User: How can a helical binder cover a patch of strands and loops where hydrophobic side chains lie among hydroxyls, carboxylates and exposed backbone? My target is a cyanovirin-N domain-containing protein from Agaricomycetes, and my minibinder has 73 residues.

Target: MLSIKIKTNVLVLCLSLMSWNAVASPTQGFAEVIPGPGLPSLESLGLTSADLYRGYSDRSVARDSINTSLAKRVPTTCQNIAGHTVSAANAKACVTYLRNLGTTPCGLTSDNIIFCQSGDAAIGGSNLKGQGQLVSSYCSDVAIGAQNILNQCTQSNGQVEGYAAANGNGDIVVSIEPLGGA

Starting binder: SLEDLDLNFDDPREVFFDLMQAASEIRRARISPSRRRRLKRRLERYARRAIRKHPGVFNERAVRWLRRAIDAA

The predicted pose of the binder on its target:
């Protein structure tokens, strides 16, 4: 019995060493963050998927979202329809990736694009300017739109689905939804 | 308010977000089934009007999002 208490202190150290078991146990703990077409690789940014899941960024997206003036606010829509939600943690890793891109263009001439995917989550863009017309935002402004979705729509179970305009650009609908969007 | 939806049909982006938001509000609202059906039918009419007015703007994915949101309301 006393050896169990002493082993509890040693077991706490062993559990600290054994915490690699807890980190290794979830096969879905850290999904690979996959940039959209034409966007920089994580390697080129000196980042890993783990860094993005930890929220590493050279920039603060929350402060840059001060464009909260009524004339510039675009509503965030929380859909959260059963069967169409994704892990907020997976989506957040992609938001962090897009925030790290700063003024890199996140644009499309197509109707839709995937800017980033991780696990079950995709951050997408939909073009509401019109067919064949170029729409573009800074990737950090796409990240602000996606962050607004995370802030307003994340359920208590950690699931989310929603849509918002890219910051300052209502021509791009930013989405957080499953891969394939179906 | 759910009953006082004032849409600017000349702005397809504003209409899109207003309709998506209204559908979400109806889904969460504590209202009678008959009022829910009436509000959903109104949103369906507004969505059709917006899409018809802006045929080159509402792409397939945006239309699918609107339909899913209204159906779930």
């Amino acid at each position: 019995m006393l050896s169990i208490k002493i082993k509890t202190n040693v077991l706490v150290l062993c559990l600290s060493l054994m915490s690699w078991n807890a980190v290794a146990s979830p096969t879905q703990g850290f999904a690979e963050v996959i940039p959209g077409p034409g966007l920089p690789s994580l390697e080129s940014l000196g980042l890993t998927s783990a860094d993005l899941y930890r929220g590493y960024s050279d920039r603060s997206v929350a402060r840059d979202s001060i464009n909260t003036s009524l004339a510039k606010r675009v509503p965030t829509t929380c859909q959260n329809i059963a069967g169409h939600t994704v892990s907020a943690a997976n989506a957040k890793a992609c938001v962090t990736y897009l925030r790290n891109l700063g003024t890199t263009p996140c644009g499309l001439t197509s109707d839709n694009i995937i800017f980033c995917q991780s696990g079950d989550a995709a951050i997408g863009g939909s073009n509401l300017k019109g067919q064949g017309q170029l729409v573009s935002s800074y990737c950090s402004d796409v990240a602000i739109g996606a962050q607004n979705i995370l802030n307003q729509c994340t359920q208590s179970n950690g699931q989310v689905e929603g849509y918002a305009a890219a910051n300052g650009n209502g021509d791009i609908v930013v989405s957080i939804e499953p891969l394939g969007g179906a | 308010s759910l009953e006082d939806l004032d849409l600017n049909f000349d702005d397809p982006r504003e209409v899109f977000f207003d309709l998506m938001q209204a559908a979400s509000e109806i889904r969460r609202a504590r209202i009678s089934p008959s009022r829910r059906r009436r509000l959903k039918r109104r949103l369906e009419r507004y969505a059709r009007r917006a899409i018809r007015k802006h045929p080159g703007v509402f792409n397939e994915r945006a239309v699918r999002w609107l339909r899913r949101a209204i159906d779930a309301a």

Reply: It has to bury the hydrophobic surface while finding partners for polar groups that lose their water. Every structure and effect on binding here is computed, not measured. Each step changes the parent, meaning the best design so far.

User: Would Gln21Glu, in the binder's first helix, count as an affinity-maturing change?

Reply: Yes, predicted affinity rises greatly, and this variant becomes the parent. Gln21 only grazes the target's Thr76 and Thr77, whereas Glu21 hydrogen-bonds to Thr77. Binder Phe17 also gains contact with target Thr77 and Tyr163, and binder Asn59 bonds to the backbone of target Asp111. A carboxylate is a strong acceptor for a hydroxyl, which may help seat the helix.

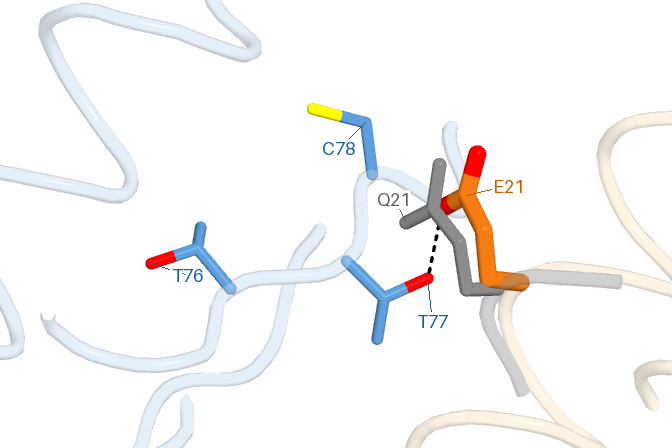
Gln21Glu beside target Thr76, Thr77 and Cys78, with the old side chain gray, the new one orange and target residues blue. Each close-up shows one of several predicted models, with close polar atoms joined by dashes; the text goes by what most predictions agree on, which may be fewer bonds.

User: Tag Arg13Glu, in the same helix, as better, worse or a tie.

Reply: Worse, by a large predicted margin. Arg13 forms a salt bridge with target Asp171, bonds to the Leu128 backbone and rests against Leu128 and Gly170. Glu13 keeps only the Gly170 contact. Reversing the charge probably turns attraction to Asp171 into repulsion.

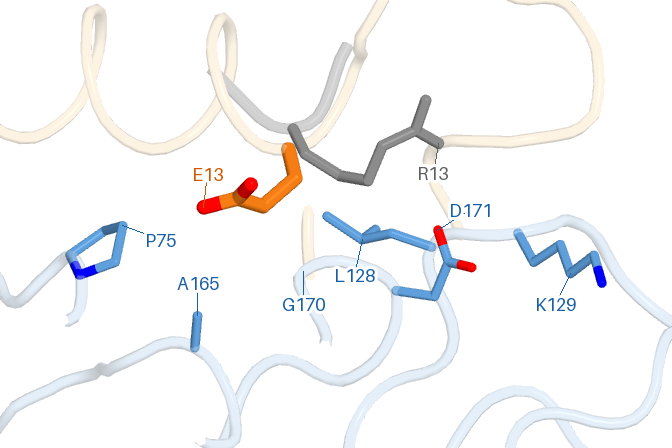
Arg13Glu with target Leu128, Gly170 and Asp171.

User: Does Phe17Leu make a better or a worse binder?

Reply: A far worse binder, the predictions say. From the first helix, Phe17 lies against the target's Pro75, Thr76, Thr77, Tyr163, Ala164, Ala165 and Val173. The variant cannot be placed reliably, so its contacts are unknown. Leucine is hydrophobic too, but may lack the breadth to cover this patch.

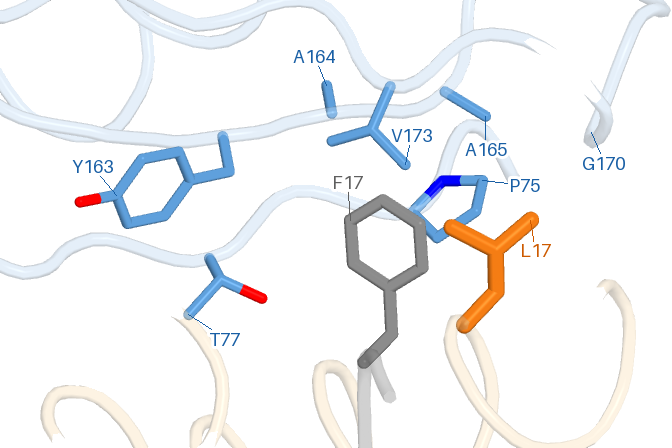
Phe17Leu with target Pro75, Tyr163, Ala165 and Val173.

User: Does the Met20Tyr variant bind more tightly than the parent?

Reply: No, predicted binding is much weaker. Met20, a turn beyond Phe17, fits against target Thr77, Gln79 and Tyr163, and its backbone bonds to Gln79. No dependable arrangement emerges with tyrosine. Perhaps a rigid ring cannot follow the contour that flexible methionine does.

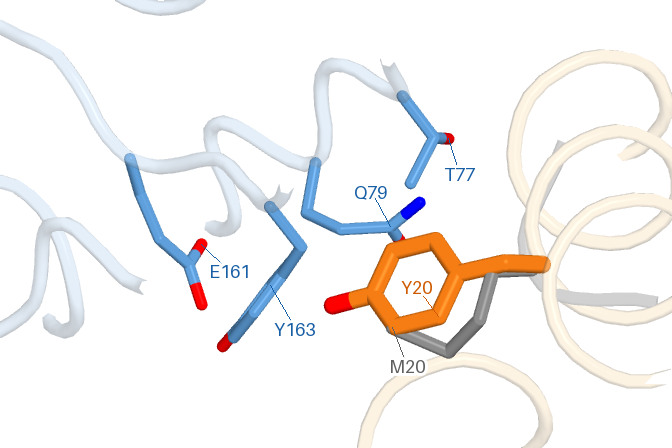
Met20Tyr laid onto the parent's pose, with target Thr77, Gln79, Glu161 and Tyr163.

User: After Arg68Gln, in the third helix, how well does the design bind?

Reply: Less well than before, as modelled. Arg68 forms salt bridges with target Glu161 and Glu177, bonds to the Gly181 backbone and leans on Ile81 and His84. Gln68 merely brushes that area. The shorter, neutral side chain gives up the charge pairing, which likely explains the loss.

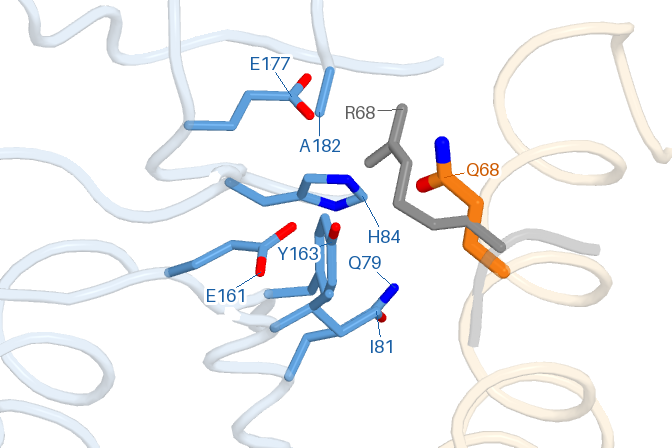
Arg68Gln with target Ile81, His84, Glu161 and Glu177.

User: Would Phe17Tyr mature affinity?

Reply: No, it sharply erodes predicted affinity. Tyr17 bonds to the backbone of target Gly170 and reaches Val74 and Leu128, but leaves Pro75, Thr76, Thr77, Tyr163 and Ala164. Binder Met20 loses target Gln79, and binder Glu21 loses its bond to Thr77. Accommodating the hydroxyl seems to draw the ring out of its seat.

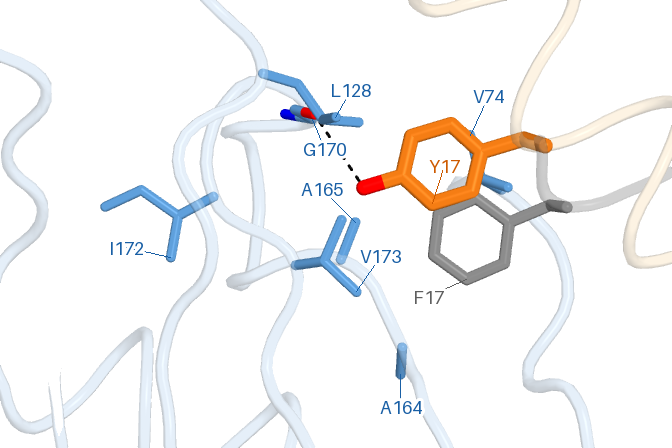
Phe17Tyr with target Val74, Leu128, Gly170 and Val173.

User: Is Met20Val better, worse or a tie?

Reply: Much worse in the predictions. Val20 still meets target Thr77 and Tyr163, but no longer Gln79. Binder Glu21 and Ser24 lose their bonds to target Thr77 and the Cys78 backbone, respectively. New contacts, including a salt bridge from binder Arg64 to target Glu177, do not compensate. Short, branched valine probably lacks methionine's reach.

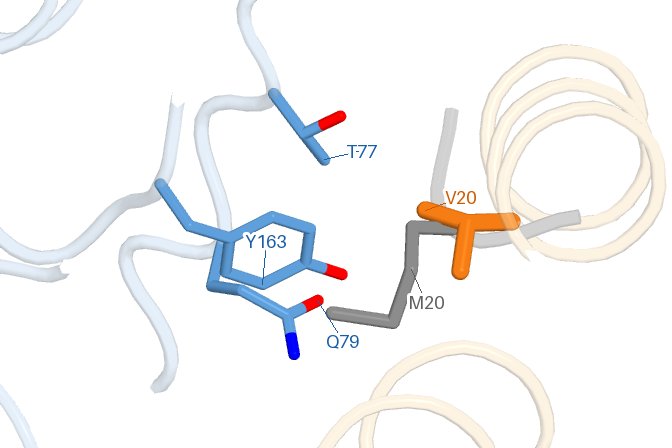
Met20Val with target Thr77, Gln79 and Tyr163.

User: Does Phe17Trp turn this into a better or a worse binder?

Reply: It is predicted to be a far worse one. Trp17 retains much of phenylalanine's patch but loses target Thr76 and Thr77. As with tyrosine, the links from binder Met20 to target Gln79 and from binder Glu21 to target Thr77 disappear. Binder Arg27 gains a bond to the backbone of target Asn80, suggesting that the larger ring shifts the helix.

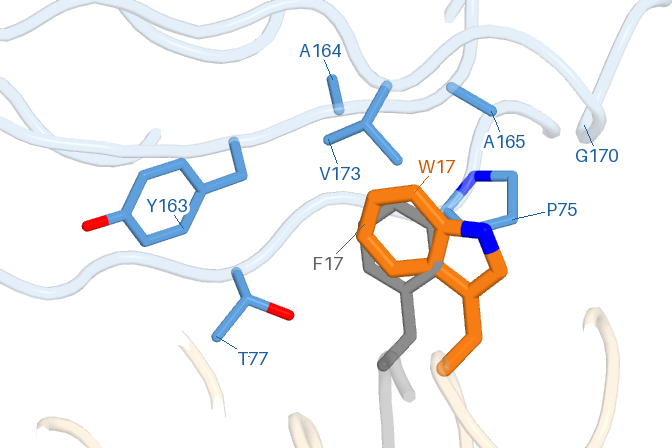
Phe17Trp with target Pro75, Thr77, Tyr163 and Val173.

User: Does Glu21Asp give tighter binding than the parent?

Reply: No, computed binding is essentially unchanged, and the parent keeps Glu21. Aspartate also hydrogen-bonds to target Thr77. Since both acids make a bond that glutamine does not, the carboxylate appears to matter more than side-chain length.

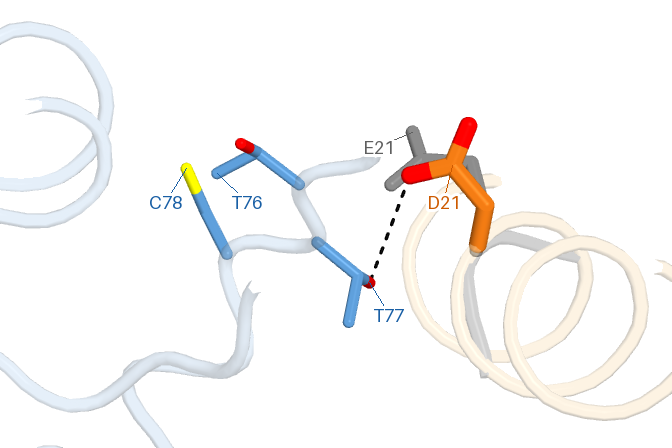
Glu21Asp with target Thr76, Thr77 and Cys78.

User: How well does the design bind after Arg68Leu?

Reply: It is expected to bind less well. Leu68 touches target His84 and Ala182, but the salt bridges and the bond to Gly181 are gone, and binder Met20 loses target Gln79. With glutamine also falling short, arginine's charge and reach look important beside these target glutamates.

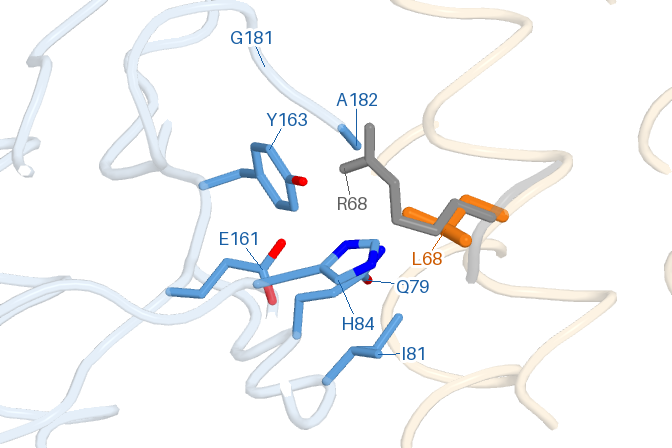
Arg68Leu with target His84, Glu161, Gly181 and Ala182.

User: Is Phe17Gln an affinity-maturing change?

Reply: No, modelled affinity drops steeply. The variant's placement is too uncertain to read contacts from, though a polar amide is plausibly a poor cover for the target's Pro75, Ala165 and Val173. Together with leucine, tyrosine and tryptophan, it suggests that this patch selects for both phenylalanine's shape and its nonpolar character.

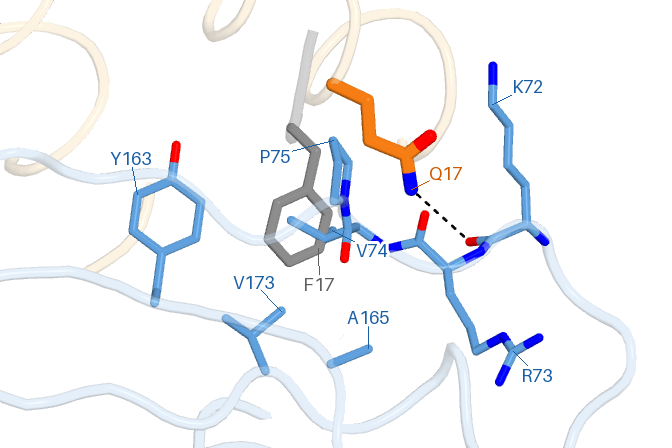
Phe17Gln with target Pro75, Tyr163, Ala165 and Val173.

User: Which tag fits Phe16Met, in the first helix: better, worse or tie?

Reply: Worse, with a large predicted loss. Phe16 sits against target Leu128 and Val173, while Met16 keeps only Leu128. Neighbouring Phe17 loses target Thr77, Ala164 and Ala165, although binder Arg64 gains a salt bridge to target Glu177. The Phe16 ring may both cover Val173 and help position its neighbour.

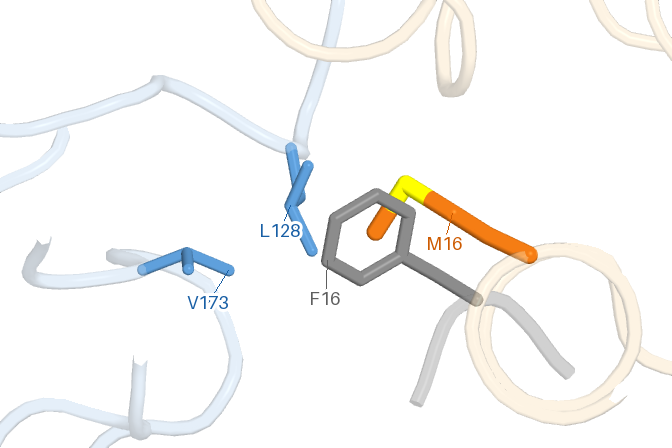
Phe16Met with target Leu128 and Val173.

User: Is the binder better or worse with Phe16Tyr?

Reply: Far worse, by prediction. No trustworthy complex emerges, so contacts cannot explain the result. One possibility is that the added hydroxyl finds neither room nor a partner near target Leu128 and Val173.

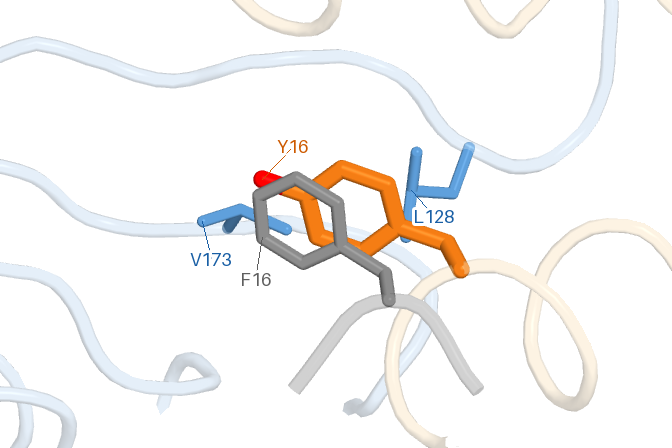
Phe16Tyr with target Leu128 and Val173.

User: Does Ala62Leu, in the third helix, make binding tighter than the parent's?

Reply: Yes, it is predicted to bind more tightly, and it becomes the parent. Ala62 scarcely reaches target Leu128, whereas Leu62 settles against Ser126, Leu128 and Val173. Binder Phe58 gains contact with Leu128 as binder Phe16 gives it up. Leucine likely fills space that alanine leaves open over this largely hydrophobic surface.

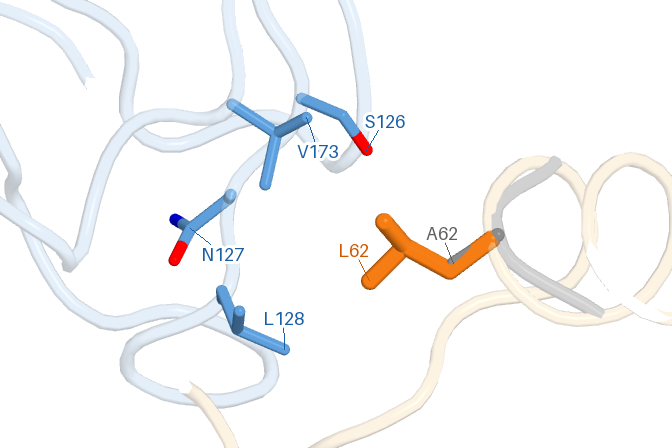
Ala62Leu with target Ser126, Leu128 and Val173.

User: After Leu62Phe, how well does it bind?

Reply: About as well as before in the predictions, so Leu62 stays. Phe62 keeps leucine's partners and adds target Asn127, but binder Phe16 loses target Val173, and binder Asn59 loses its bond to target Ser126. The gains and losses may cancel.

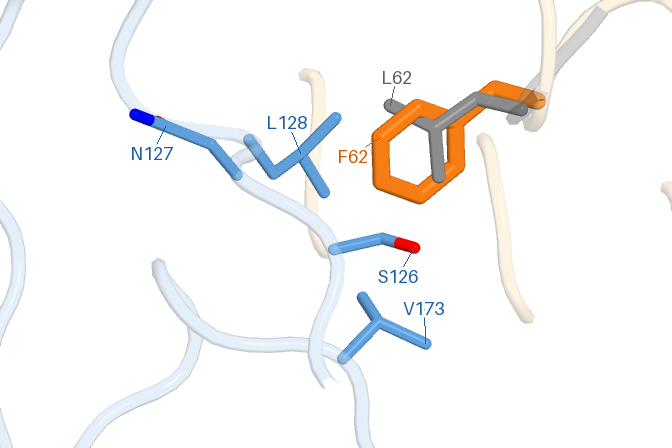
Leu62Phe with target Ser126, Asn127, Leu128 and Val173.

User: Which design comes out best, and what does this target want from a binder?

Reply: The best is Gln21Glu/Ala62Leu, which has a confidently modelled interface and is predicted to bind far better than the start.

Its sequence: SLEDLDLNFDDPREVFFDLMEAASEIRRARISPSRRRRLKRRLERYARRAIRKHPGVFNERLVRWLRRAIDAA

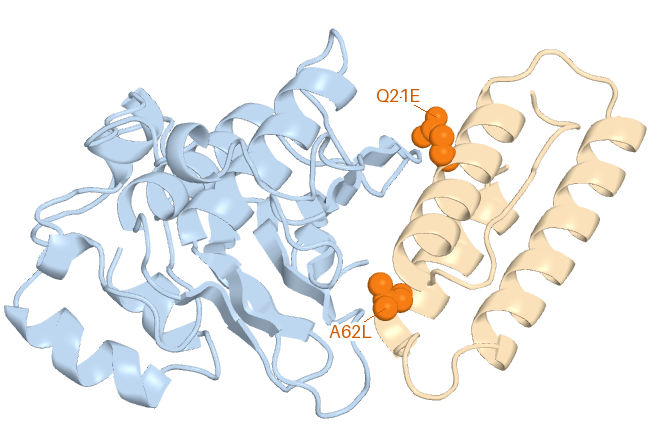
The whole final complex, with the target pale blue, the binder pale orange and the Gln21Glu/Ala62Leu side chains as orange spheres.

The predictions favor a closely fitted hydrophobic centre on the binder: phenylalanine at 16 and 17, methionine at 20, and leucine or phenylalanine at 62. Around it, they favor an acid at 21 for target Thr77, Arg13 for target Asp171, and Arg68 for target Glu161 and Glu177. Binder Trp65 also covers target Tyr163 and Val173, and binder Arg61 pairs with Glu177, though no step tests either.

They disfavor reversing the charge at 13, removing it at 68, adding a hydroxyl to Phe16 or Phe17, and reshaping the side chains at 16, 17 or 20. The predicted gains come where a side chain hardly reaches the target and its replacement suits the surface opposite.